The starting design is a 70-residue minibinder that rests two helices and a loop against a TonB C-terminal domain-containing protein from Sphingomonas.

Target: MSVILAMAFAGQDAGASAEPRPTPITPLRWLSDDDYPTKAFAQHANGTTGFLLRVDATGKVTDCRVAETSGFIELDQTTCGVLLARSKFQPARDAGGVAIVSIYKGSFTWKFPGDSDKRIKEMRPEPLGIELNLKKIPTGYARPALLRVHFTAEGKPDSCRAEVSSGSIPLDKVACDQAMAQAVRPDPRPDGLRPDTRMVLVSVDVPKAP

Starting design: NGKKFSKKQRDIIIILIRLAEEYLKIAKERGDKKFEELVLSYRRKQANIPPKDVEKFYEDFVKDMKKAAQ

Predicted starting complex, target first:
């Protein structure tokens, strides 16, 4: 009985964007049975991590961010660990054929043989939205902050990471402070497991100037 | 470095998970709260089994489930 087939590498979005995309090299070879985290495996924690990779002009992955939590921090952390250590890409190239830095979007499903991809996706924790009322738009702000919040067994937030920066580091910190104050741990899944992470999207609302 | 489960230990854990699901279903169908709690107690302990203890944990589980399921 093998569990190595628990990882499924989802395709990236077909590019409607003009952005060039890098190409993964033999992605099925990045994984072995030993990569399933021991505690997650023992409790049958399954889930899909949505990730963003920064791929440099040599095809090396230099950063990994969790855009969609699996619901279990150990699975999310292991996903990025494997990708940083083992992923290889043909770099993206511009119109002149020059290799460039690029972003690769993908997902990674941790599952046992017989687990349903559809059911796993349906059990993903819903993201929370928070709106900040600020006097003015912070310098560098380009987008809502996308955060990942971890919870204790008692349901209290105990850490926050800005997975996709707003463009303003000070705002990202304020966003995490607010997420730590307001985020609620997800309810148990239909299979009885309780997620320990949740995505939080923090946006800015500014009053109209007189 | 950290201890990983062997292939045999992983197979045992998969079997244990599937049996626990089946016994929990039976306990709930019978309305047997003591049996239900026994199954759930094993599930809580399961997440933290040291690899060296997997075979003993499975043996204890099977023994307790057979007794409770009578």
């Amino acid at each position: 009985m093998s569990v190595i087939l628990a990882m499924a590498f989802a395709g990236q979005d077909a590019g409607a964007s003009a952005e060039p995309r890098p190409t993964p090299i033999t992605p099925l070879r990045w994984l072995s049975d030993d990569d399933y985290p021991t505690k997650a495996f023992a409790q049958h924690a399954n889930g899909t991590t949505g990730f963003l990779l920064r791929v440099d002009a040599t095809g090396k992955v230099t950063d990994c961010r969790v855009a969609e939590t699996s619901g279990f921090i150990e699975l999310d952390q292991t996903t990025c660990g494997v990708l940083l250590a083992r992923s290889k890409f043909q770099p993206a190239r511009d119109a002149g054929g020059v290799a460039i830095v690029s972003i690769y979007k993908g997902s990674f499903t941790w599952k046992f043989p017989g687990d349903s991809d559809k059911r796993i996706k349906e059990m993903r924790p819903e993201p929370l939205g928070i709106e900040l009322n600020l006097k003015k738009i912070p310098t560098g702000y380009a987008r809502p902050a996308l955060l990942r919040v971890h919870f204790t067994a008692e349901g209290k937030p105990d850490s926050c990471r800005a997975e996709v920066s707003s463009g303003s580091i000070p705002l990202d910190k304020v966003a995490c402070d607010q997420a730590m104050a307001q985020a609620v741990r997800p309810d148990p899944r239909p299979d009885g497991l309780r997620p320990d992470t949740r995505m939080v999207l923090v946006s800015v609302d500014v009053p109209k100037a007189p | 470095n950290g201890k990983k489960f062997s292939k045999k230990q992983r197979d045992i854990i998969i079997i244990l998970i599937r049996l626990a699901e089946e016994y929990l279903k039976i306990a709930k169908e019978r309305g047997d709260k003591k049996f239900e709690e026994l199954v759930l107690s094993y599930r809580r302990k399961q997440a933290n089994i040291p690899p060296k203890d997997v075979e003993k944990f499975y043996e204890d589980f099977v023994k307790d489930m057979k007794k409770a399921a009578q």

Binder helix 1 lays I13, I14 and I17 across a largely nonpolar patch formed by target F41, A42, H44 and F112. On either side, binder R10 and R18 form salt bridges with target D34 and D115, respectively. Binder F5 in the loop and A47 in helix 2 add packing, while binder K4, R43 and Q46 hydrogen-bond to the target backbone.

All structures and effects described here come from computed predictions, not measurements. Each mutant carries substitutions in the binder and is compared with the template, the best design so far.

## Mutant 1: R18S

Per the model, R18S moves binding downward from the template. R18 pairs with target D115 and hydrogen-bonds to the backbone of target P113. The mutant cannot be placed reliably, but serine is probably too short to reach either partner.

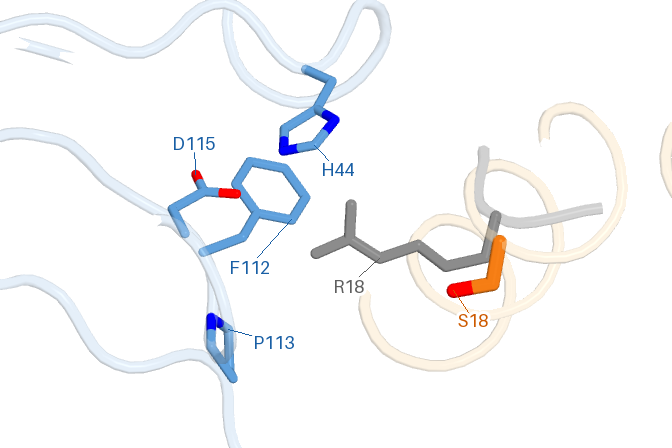
R18S beside target H44, F112, P113 and D115, with the old side chain gray, the new one orange and target residues blue. Dashes in these pictures mark polar contacts in a single prediction; some don't hold up in repeat predictions, and the text doesn't count them.

## Mutant 2: F5M and R43T

Predicted binding deteriorates sharply with F5M and R43T. Binder F5 rests on target T38, F41 and A42, and binder R43 reaches the backbone of target D191. Losing either the ring or the hydrogen bond could be responsible, and no dependable structure separates them.

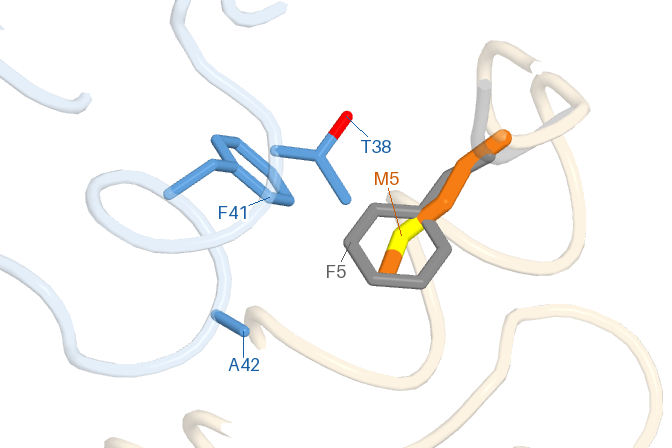
F5M overlaid on the template's pose, near target T38, F41 and A42.

## Mutant 3: R10I

With R10I, the binder is predicted to hold the target less tightly. Arginine both pairs with target D34 and lies against target F41. The new arrangement is uncertain, but isoleucine cannot form the salt bridge, a likely cause.

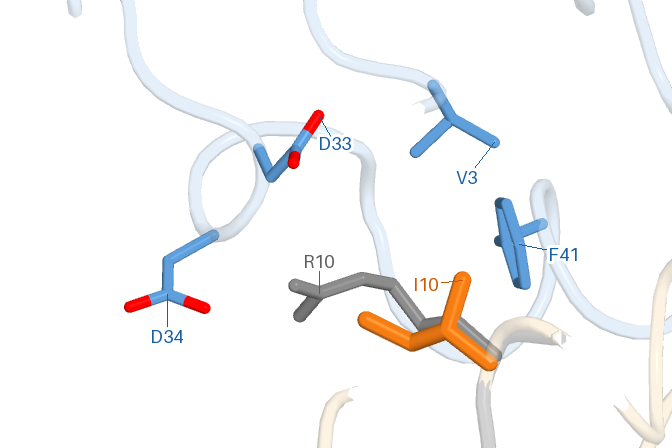
R10I overlaid on the template's pose, near target V3, D33, D34 and F41.

## Mutant 4: F5N and I17H

Modelled binding falls far below the template after F5N and I17H. Both put polar groups at packing positions, binder 5 against target T38, F41 and A42, and binder 17 against target H44 and F112. Either may be costly to bury, though no clear pose emerges.

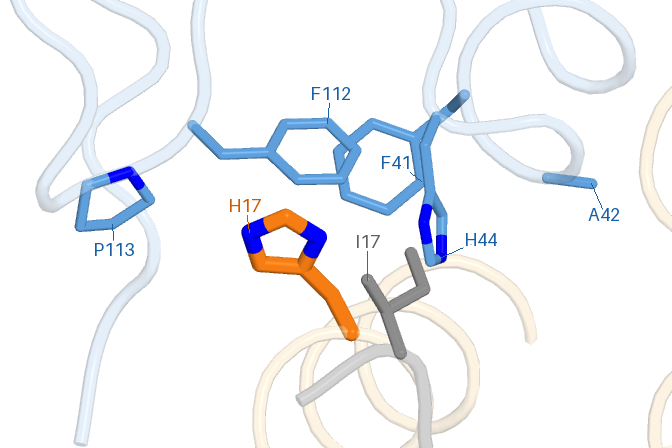
I17H near target F41, A42, H44, F112 and P113.

## Mutant 5: R10Q and A47R

R10Q with A47R makes computed binding much worse. Glutamine lacks the charge that complements target D34, and arginine brings bulk and positive charge to where alanine meets target K39 and Q43. With the placement unresolved, both remain suspects.

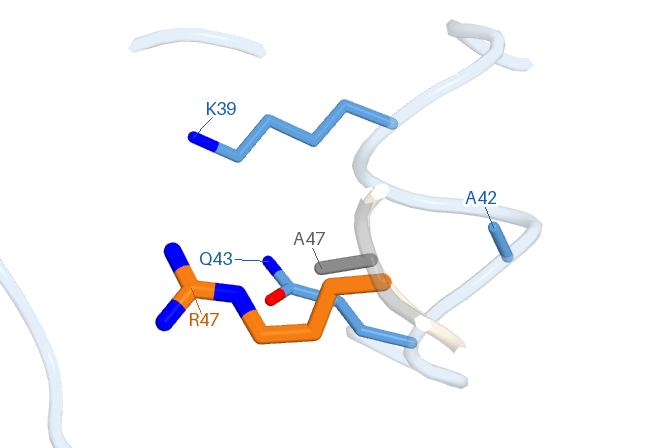
A47R overlaid on the template's pose, near target K39, A42 and Q43.

## Mutant 6: I13L

With I13L, the binder is expected to bind far less tightly. I13 sits on target F41 and A42. Leucine's contacts are uncertain, but it matches isoleucine in size and differs in branching, which suggests that this site depends on shape as well as hydrophobicity.

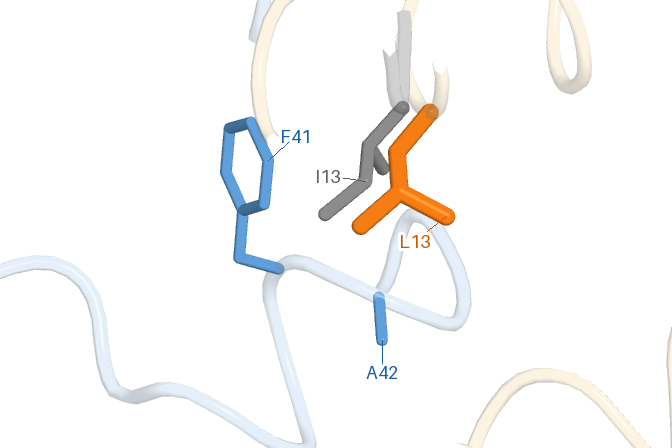
I13L near target F41 and A42.

## Mutant 7: R18I

In the model, R18I sends binding steeply downward. No trustworthy pose results. Isoleucine can replace neither of arginine's polar links to target P113 and D115, and nonpolar bulk apparently offers no compensation.

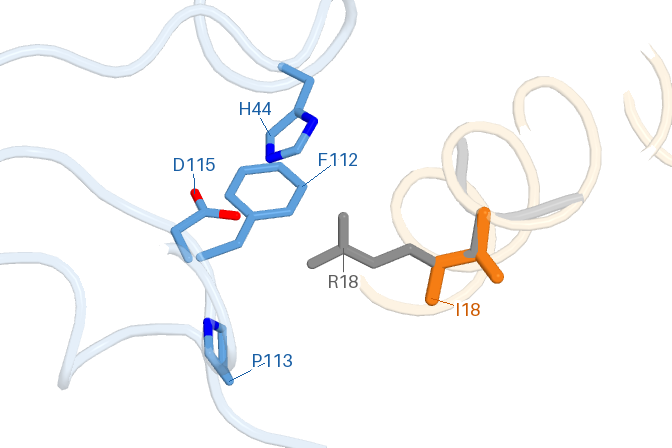
R18I overlaid on the template's pose, near target H44, F112, P113 and D115.

## Mutant 8: E21Q

Predicted binding deteriorates with E21Q. Binder E21, on helix 1, only grazes target H44, and the mutant's position is unsettled. The charge may matter, but the contacts do not explain the loss.

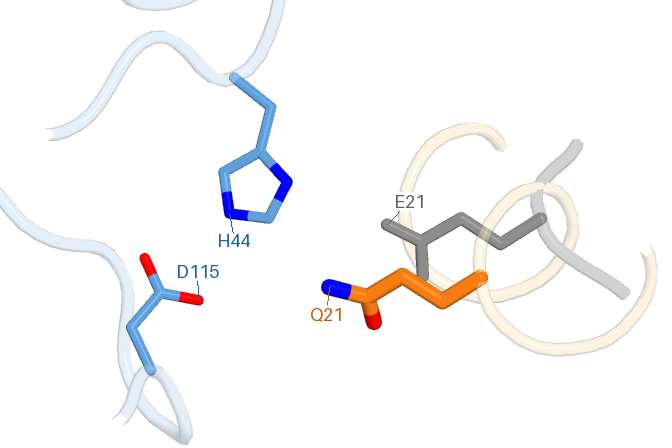
E21Q near target H44 and D115.

## Mutant 9: K3Q and E21H

With K3Q and E21H, the modelled binder holds on less tightly. In the template, binder K3 and E21 merely brush target T38 and H44, respectively. The mutant has no reliable geometry, and the cause remains open.

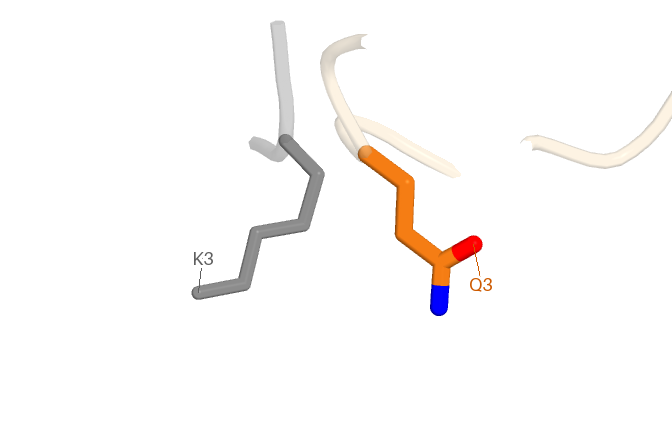
K3Q, with no target residue close enough to be drawn.

## Mutant 10: R18A

Computed binding moves downward after R18A. Alanine suits a helix but cannot reach target P113 or D115 as arginine does. Although the pose is again doubtful, losses with serine, isoleucine and alanine together point to the value of arginine's polar contacts.

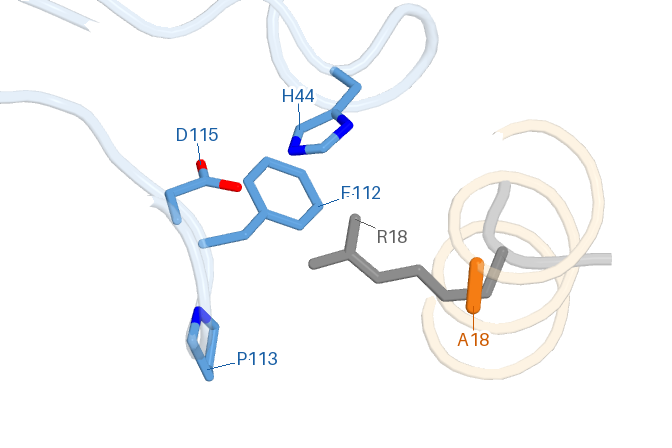
R18A near target H44, F112, P113 and D115.

## Mutant 11: K3Y and I17M

K3Y with I17M greatly worsens predicted binding. Binder K3 has little contact with target T38, whereas binder I17 fits against target H44 and F112. Longer, more flexible methionine may fit poorly, but the complex is ill defined and neither substitution is tested alone.

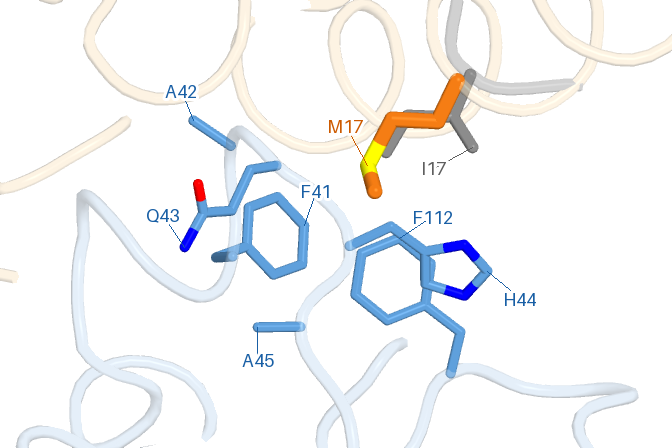
I17M overlaid on the template's pose, near target F41, A42, Q43, H44, A45 and F112.

## Mutant 12: I14W

With I14W, the binder is predicted to bind less tightly. I14 contacts both target F41 and F112. Tryptophan may be too large for that space, though no firm pose shows it. The starting design remains the template.

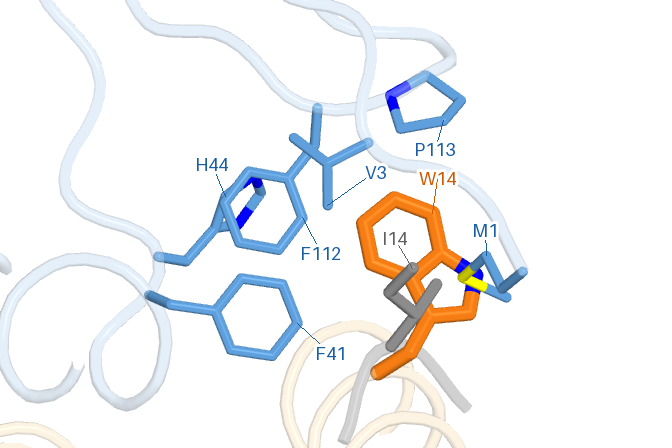
I14W near target M1, V3, F41, H44, F112 and P113.

## Mutant 13: F5Y and Q46R

Per the model, F5Y with Q46R moves binding upward. Tyrosine keeps an aromatic ring on target T38, F41 and A42, and arginine preserves glutamine's hydrogen bond to the backbone of target A42. The added hydroxyl or the charged donor might help, but the contact partners are unchanged and neither substitution can be credited alone. Both enter the template.

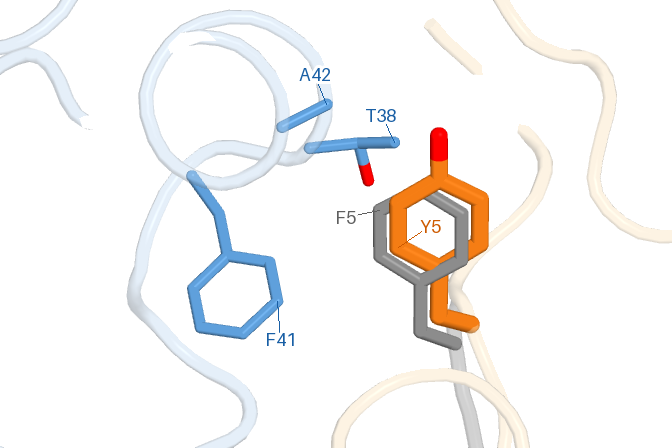
F5Y near target T38, F41 and A42.

## Mutant 14: A47V

Computed binding deteriorates against the new template with A47V. Valine touches target K39 and Q43 just as alanine does, so the contacts give no clear reason. Its greater bulk or weaker preference for helices may be at fault, and alanine stays.

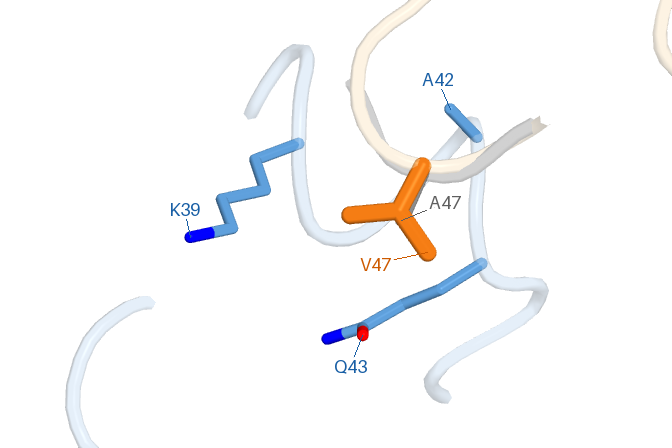
A47V near target K39, A42 and Q43.

## Mutant 15: D11E

With D11E, the binder is expected to bind about as tightly as before. Binder D11, on helix 1, skims target M1 and S2, and the longer glutamate settles against M1. This contact seems to add little, and the substitution is not kept.

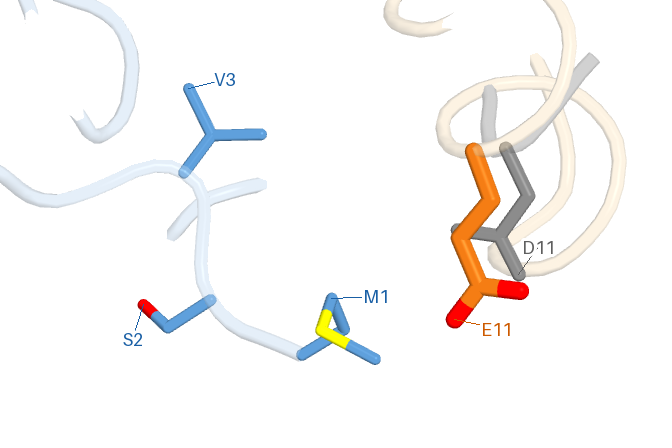
D11E near target M1, S2 and V3.

## Mutant 16: I17V

Modelled binding rises far above the template after I17V. Valine is one carbon smaller yet still meets target H44 and F112. Meanwhile, binder I14 gains packing against target P113, and binder R18 against target F112. Trimming the side chain plausibly lets helix 1 seat more closely, and the substitution is kept.

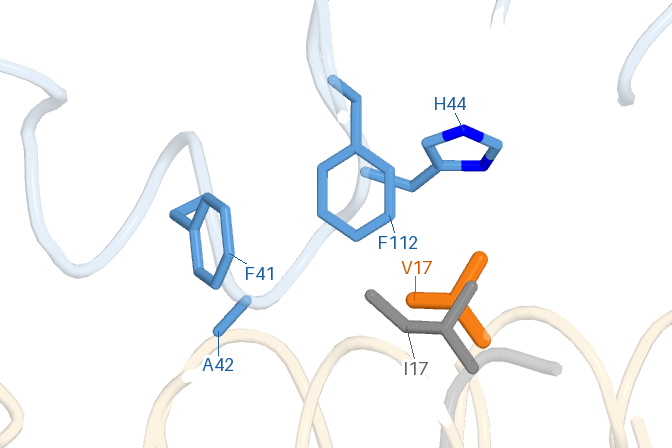
I17V near target F41, A42, H44 and F112.

## What the target asks of a binder

The best design carries F5Y, I17V and Q46R. It is predicted to bind far better than the starting design, with a confidently modelled interface.

Final design: NGKKYSKKQRDIIIILVRLAEEYLKIAKERGDKKFEELVLSYRRKRANIPPKDVEKFYEDFVKDMKKAAQ

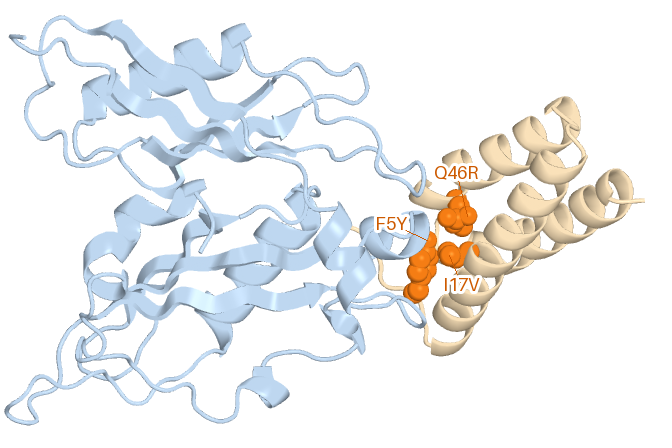
The final complex, with the target pale blue, the binder pale orange and the side chains that differ from the start as orange spheres.

The predictions favor compact, beta-branched hydrophobic residues on helix 1 over the patch around target F41 and F112: isoleucine at binder positions 13 and 14, and valine at 17. Arginines at binder positions 10 and 18 flank this core, pairing with target D34 and D115. Around target A42, the favored combination is tyrosine at binder position 5 for aromatic packing and arginine at 46 for a backbone hydrogen bond, with a small alanine at 47.

The same predictions argue against replacing either flanking arginine, shifting the branch at binder position 13, enlarging 14 or 47, or neutralizing E21. Less certainly, since the evidence comes from double mutants, they also discourage removing the ring at position 5 or placing histidine or methionine at 17.